The target is an RNA polymerase sigma-70 factor from Chitinophagaceae.

Target sequence: MSYFKDEDAYRKLFYHYYPILLNFCTTILNNNEDAEEVVSEVMLKVWTLGENLNQVENLTVYLLKAARNKAYDALRKKSREVTTITISDNIEEYIVDKNSPESLYSGVELSQYIEKTIRALPTQAQLVYRLVREQGLAYKQVTDVLGISLNTAETHMRLALKKIRSALNAYLAEKK

Starting binder: SSPEEDEEDNKDAREEIDVLKEEIKEIIKEYKESGDFSPKATIETKRSVKKFEILIDLLEEFIADNQ

Modelled complex:
């Protein structure tokens, strides 16, 4: 049952948070369908909380922590089933399917190349990068969401940016 | 390589980056003008626009770092 007075208010929250949580959970789970299930559960919690959301100091951090917890629960279930090898196969098939006519634009090609670089980062580095650059979180908020130290978050960010810069150098050198 | 070749290579890279930035801005414009307002299409559009905006930022940082 919904506690929202106005479905338009919920729809606005959905548009804002769904892509944020989906991107975050996809990074943890490396599987879009599993991520959609987790995010759907989190958004259902938003629906049922309704006006009680006003009591949350930072809704973005709260929802990311909820999504993190549910995503890690899903990973533990998959770990008991020994399914980690399947994730690599899905990534390769997804990348091949994205090789469409729009890849003829250099800007689209570069975007896909950089996205491959980001996806190849160690998971924690990828999470730190995306939370800071895509979600605009301060490092203090990143440490709260991920349960890591400030030094660890900064180290992961430096690693991520170094890899992205190397990828940009390689891309530009190849195009000469 | 000679200093003259290094300078020409730097100019070519900056010019290529400038062309890429303008192309990415056009891609962002096309996404914003699509007209499909379904919840799924809206989410996908916001994700794509953000990725391209970040890419512009990364290119600008790359130029700044190489000066």
């Amino acid at each position: 049952m919904s506690y929202f007075k106005d479905e338009d208010a919920y729809r606005k929250l959905f548009y804002h948070y769904y892509p944020i949580l989906l991107n975050f959970c996809t990074t943890i789970l490396n599987n879009n369908e599993d991520a959609e299930e987790v995010v759907s559960e989190v958004m259902l919690k938003v629906w049922t909380l309704g006006e009680n959301l006003n009591q949350v100091e930072n809704l973005t951090v709260y929802l990311l922590k909820a999504a993190r917890n549910k995503a890690y629960d899903a990973l533990r279930k998959k770990s008991r089933e020994v399914t980690t090898i399947t994730i690599s196969d899905n990534i390769e098939e997804y990348i091949v399917d994205k090789n469409s006519p729009e890849s003829l634009y250099s800007g689209v090609e570069l975007s896909q190349y950089i996205e491959k670089t980001i996806r190849a980062l160690p998971t924690q580095a990828q999470l730190v990068y995306r939370l800071v650059r895509e979600q605009g979180l301060a490092y203090k908020q990143v440490t709260d969401v991920l349960g890591i130290s400030l030094n660890t978050a900064e180290t992961h960010m430096r690693l991520a940016l170094k890899k992205i810069r190397s990828a940009l150098n390689a891309y530009l050198a190849e195009k000469k | 390589s000679s200093p003259e070749e290094d300078e020409e290579d730097n100019k070519d890279a900056r010019e290529e980056i400038d062309v890429l930035k303008e192309e990415i801005k056009e891609i962002i414009k096309e996404y914003k003008e699509s007209g499909d307002f379904s919840p799924k299409a809206t989410i996908e559009t916001k994700r794509s626009v953000k990725k391209f905006e970040i890419l512009i930022d990364l290119l600008e940082e790359f130029i700044a770092d190489n000066q």

Nothing here was measured: every structure and outcome is a computational prediction.

## Trial 1: Position 65

Would you expect Asp65→Glu in the binder to improve, impair or maintain binding? It likely maintains it. Both acids form a salt bridge with target Arg165, and the longer glutamate also rests against it, with no evident benefit. The starting binder remains the template, the best design so far.

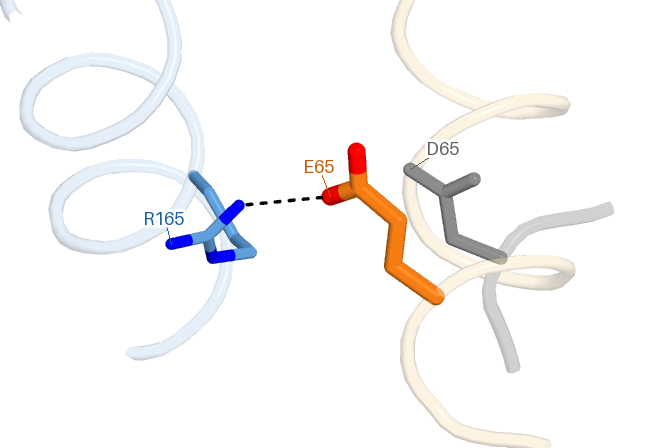
Asp65→Glu beside target Arg165, with the old side chain gray, the new one orange and the target blue. Here and below, any dashes link polar atoms that lie close in one sampled model; the text follows the consensus of the predictions, so the two can differ.

## Trial 2: Positions 9 and 47

Is Asp9→Glu/Arg47→Tyr an improvement? No, predicted binding is neither better nor worse. Either acid at position 9 only grazes target Lys176, while Tyr47 trades arginine's contact with target Pro19 for one with Asn23. Neither replacement is kept.

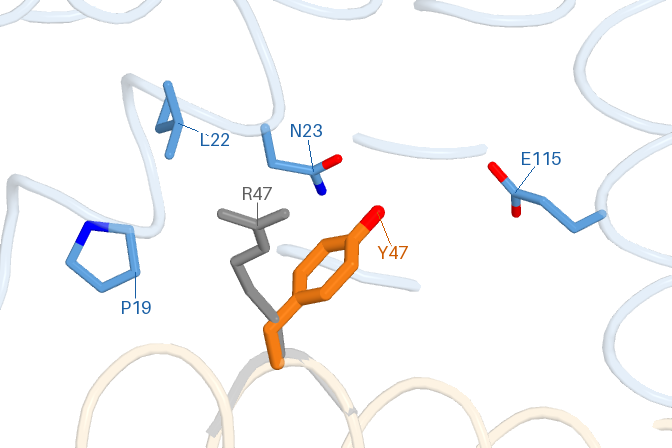
Arg47→Tyr near target Pro19 and Asn23.

## Trial 3: Positions 12 and 43

How would binding shift with Asp12→Arg/Ile43→Val? It is predicted to strengthen. Asp12 has no steady partner, whereas Arg12 reaches target Lys176. The smaller Val43 sits against target Tyr15 and His16, leaving isoleucine's partners Phe14, Tyr18 and Pro19. Either replacement could be responsible, and both enter the template.

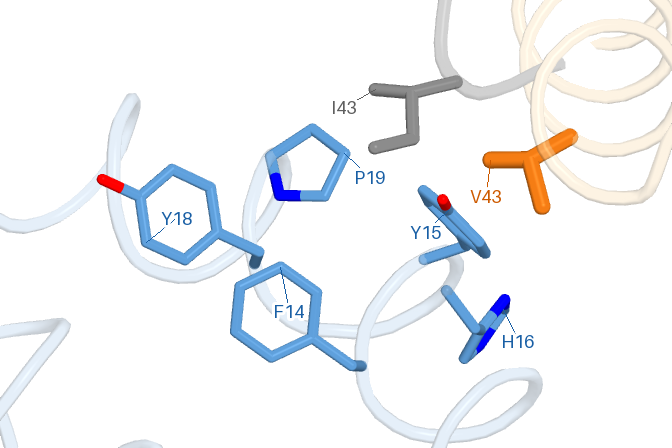
Ile43→Val among target Phe14, Tyr15, His16, Tyr18 and Pro19.

## Trial 4: Position 12

Is Arg12→Trp likely to help, hurt or preserve binding? The prediction is that it helps. In place of arginine's contact with target Lys176, tryptophan lies against Leu110, Tyr171 and Leu172, a hydrophobic patch that plausibly suits its broad ring. The binder also shifts, bringing its Asp9 onto target Leu172 and its Ile17 away, so the gain may not be purely local. Trp12 joins the template.

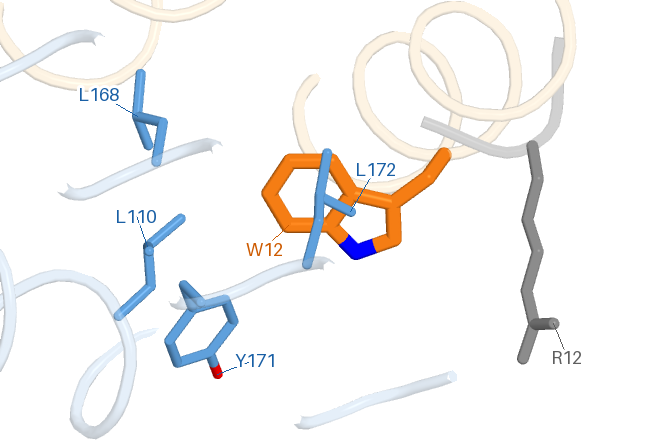
Arg12→Trp by target Leu110, Tyr171 and Leu172, with the old binder overlaid on the new pose.

## Trial 5: Position 61

Does Glu61→Lys make a better binder? No, it brings a large predicted regression. Glu61 forms a salt bridge with target Arg133, and with lysine the binder can no longer be placed reliably. Reversing the charge probably turns attraction into repulsion. The template keeps Glu61.

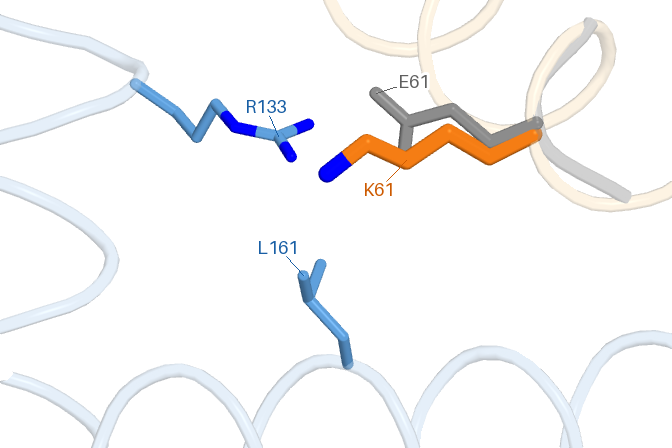
Glu61→Lys near target Arg133 and Leu161, with the variant overlaid on the earlier pose.

## Trial 6: Position 43

What happens to binding if the binder takes on Val43→Glu? It is expected to strengthen. In the current template, valine touches only target Tyr15. Glutamate keeps that contact and also reaches target His16, forming a hydrogen bond. Its carbon stem and polar tip seem well matched to these two rings, and Glu43 is carried forward.

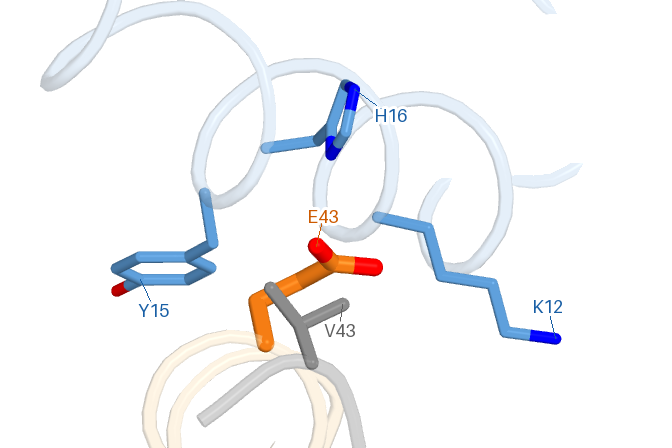
Val43→Glu beside target Lys12, Tyr15 and His16.

## Trial 7: Positions 55 and 58

Should Leu55→Tyr/Leu58→Trp improve, impair or maintain binding? It is predicted to impair it severely. Leu55 nestles among target Leu110, Ser111 and Ile114, and Leu58 meets target Ile164. With the two aromatics, no dependable arrangement of the complex emerges. They may be too bulky for this largely hydrophobic surface, though the trial cannot separate their effects. Both leucines stay.

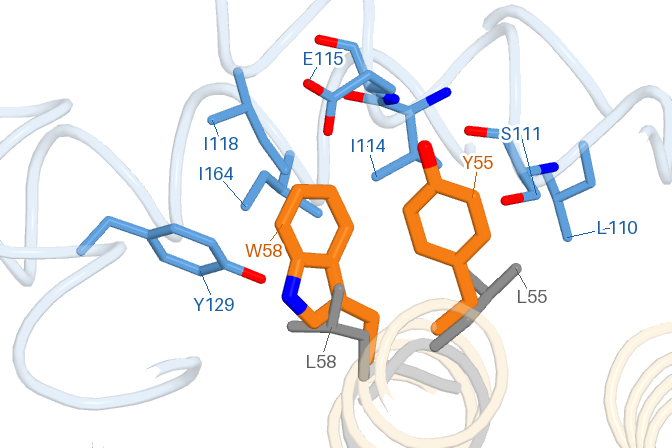
Leu55→Tyr/Leu58→Trp overlaid on the earlier pose, near target Leu110, Ser111, Ile114 and Ile164.

## Trial 8: Position 52

Does Phe52→Tyr improve on the template? No, computed binding is about the same. Both rings lean on target Val108 and Ser111, and tyrosine adds hydrogen bonds to the backbone of target Ser106 and Gly107. These may merely repay the cost of taking a hydroxyl out of water. Phe52 stays.

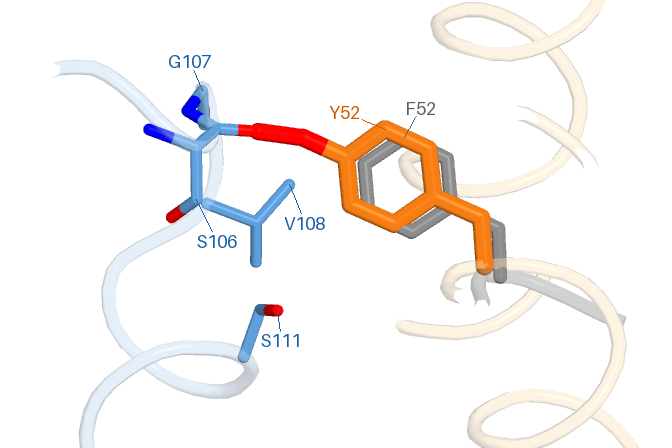
Phe52→Tyr beside target Ser106, Gly107, Val108 and Ser111.

## Trial 9: Positions 54 and 55

How would binding respond to Ile54→Asn/Leu55→Tyr? It is predicted to weaken sharply. In the template, Ile54 rests on target Glu134 and Leu55 on the patch around target Ile114, but the variant's placement is uncertain. Tyr55 is a suspect, having now appeared in two large losses, although it is not tested alone and the polar Asn54 could also cost packing. The template is unchanged.

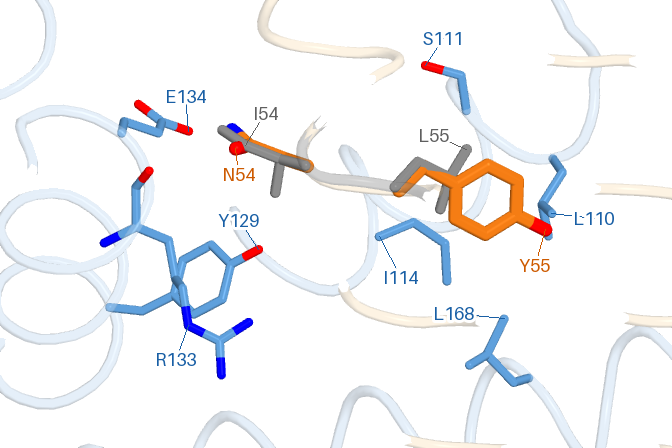
Ile54→Asn/Leu55→Tyr overlaid on the earlier pose, near target Leu110, Ile114 and Glu134.

## Trial 10: Position 62

Will Phe62→Gly raise, lower or preserve affinity? It lowers the predicted affinity. Phenylalanine sits against target Leu168, whereas glycine only brushes Arg165. The binder shifts, and its Trp12 loses target Leu110 and Tyr171. Lost hydrophobic contact is a likely cause, and glycine may also loosen the helix. Phe62 is retained.

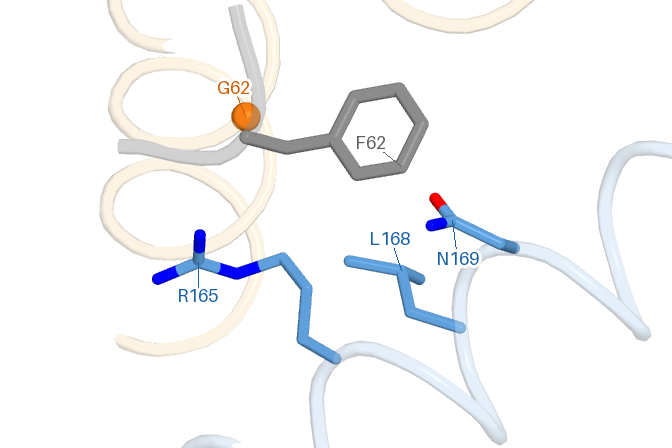
Phe62→Gly near target Arg165, Leu168 and Asn169.

## Trial 11: Positions 39 and 43

Is Pro39→Glu/Glu43→Ile a step forward? No, modelled binding gets worse. Pro39 contacts target Arg11 and Lys12, while Glu39 keeps only Lys12. Ile43 still touches target Tyr15 and His16 but cannot make glutamate's hydrogen bond, and binder Arg47 loses its own to the Tyr15 backbone. These losses may explain the decline, without singling out either replacement. Both are dropped.

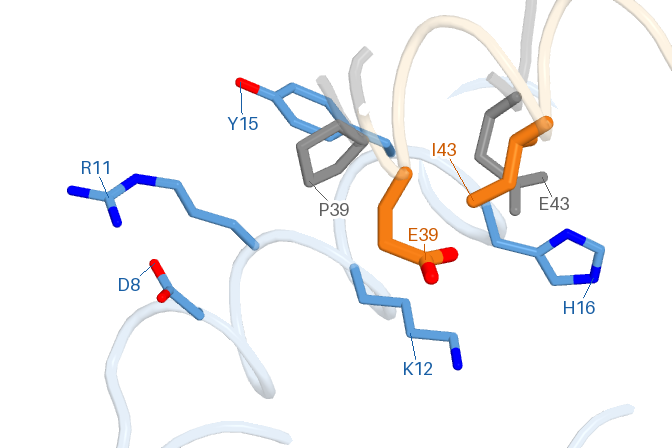
Pro39→Glu/Glu43→Ile along target Arg11, Lys12, Tyr15 and His16.

## Trial 12: Positions 43 and 61

How would binding change with Glu43→Asp/Glu61→Asp? It is expected to weaken greatly. Both acids keep their charge but become shorter. Asp43 still touches target His16, yet loses the hydrogen bond and the contact with Tyr15. Asp61 retains the salt bridge to target Arg133. Reach may matter at either site, but the contacts do not fully explain so large a drop. Both glutamates remain.

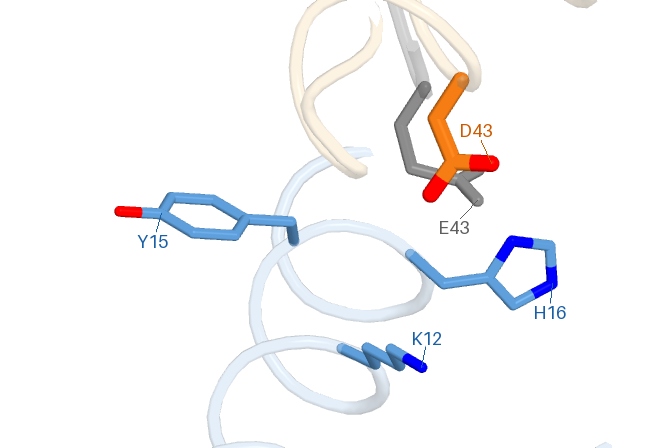
Glu43→Asp beside target Lys12, Tyr15 and His16.

## Trial 13: Position 62

Would Phe62→Trp help binding, hurt it or leave it alone? Predicted binding stays about level. Tryptophan keeps the contact with target Leu168, adds Arg165 and Leu172, and forms hydrogen bonds with Arg165 and Asn169. Losses elsewhere may offset this: binder Trp12 leaves target Leu110, and binder Leu20 and Glu23 leave target Val108. The template keeps Phe62.

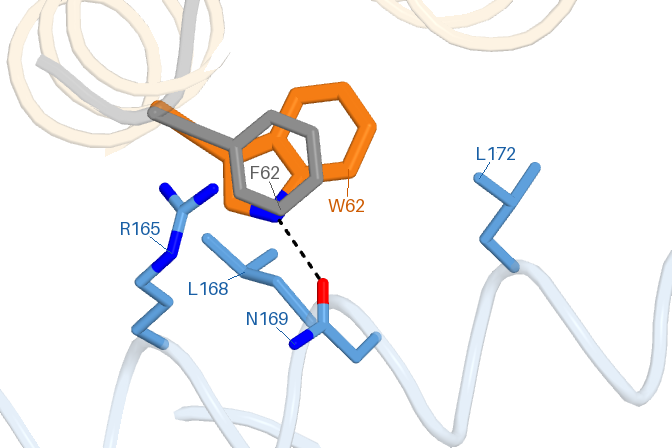
Phe62→Trp among target Arg165, Leu168, Asn169 and Leu172.

## Trial 14: Position 47

Does Arg47→His represent an improvement? No, it is predicted to bind about equally well. Like arginine, histidine touches target Pro19 and hydrogen-bonds to the Tyr15 backbone. It also reaches target Ile20 and bonds to the His16 backbone. Meanwhile, binder Trp12 slips off target Leu110 and Tyr171, perhaps cancelling any gain. Arg47 stays.

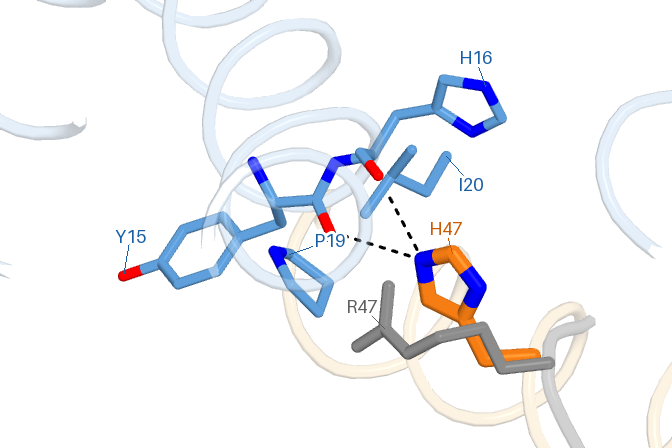
Arg47→His beside target Tyr15, His16, Pro19 and Ile20.

## Trial 15: Positions 9 and 12

What would Asp9→Ile/Trp12→Arg do to binding? It is predicted to strengthen it. Ile9 keeps aspartate's contact with target Leu172 and adds Ala173. Arg12 gives up tryptophan's contacts with target Leu110 and Tyr171, but lies along Leu172 and Lys175 and hydrogen-bonds to the backbone of Leu172 and Ala173. Binder Phe62 also gains target Asn169 and Leu172.

Since tryptophan beats arginine in trial 4, the nonpolar Ile9 may supply the gain or change what suits position 12, but neither idea is tested separately. Both replacements are kept.

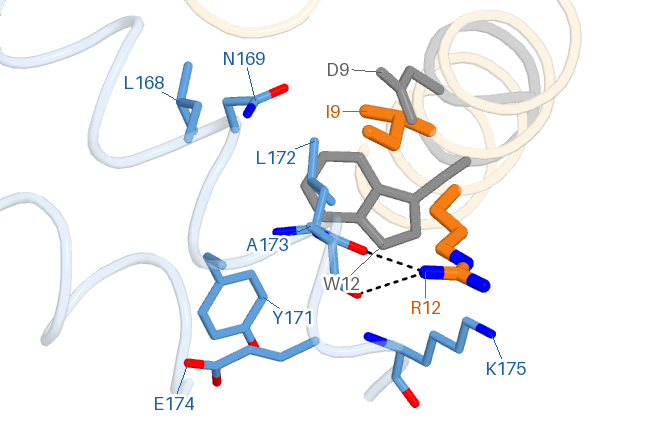
Asp9→Ile/Trp12→Arg near target Tyr171, Leu172, Ala173 and Lys175.

## What the target wants

The best design overall comes from trial 15. It differs from the start by Asp9→Ile/Asp12→Arg/Ile43→Glu and is predicted to bind far better, with a confidently modelled interface.

Final binder: SSPEEDEEINKRAREEIDVLKEEIKEIIKEYKESGDFSPKATEETKRSVKKFEILIDLLEEFIADNQ

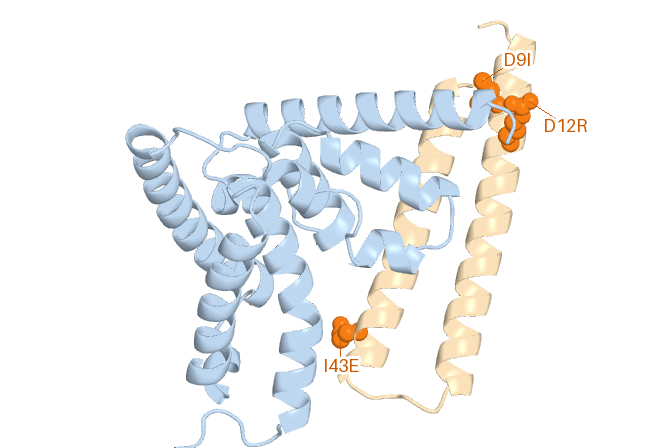
The final complex, with the target pale blue, the binder pale orange and side chains that differ from the start as orange spheres.

The binder's second helix carries most of the interface. There the predictions favor keeping aliphatic side chains at 54, 55 and 58, against target Glu134, Leu110, Ile114 and Ile164, and an aromatic ring at 62 against target Leu168. They also favor glutamate at 61, paired with target Arg133, and at 43, reaching target Tyr15 and His16. On the first helix, the preferred combination is nonpolar Ile9 with hydrogen-bonding Arg12, both around target Leu172.

There is latitude for Arg or His at 47, Phe or Tyr at 52, Phe or Trp at 62 and either acid at 65, where extra contacts bring no clear gain. The predictions argue against lysine at 61, glycine at 62, and the pairs Tyr55/Trp58, Asn54/Tyr55, Glu39/Ile43 and Asp43/Asp61.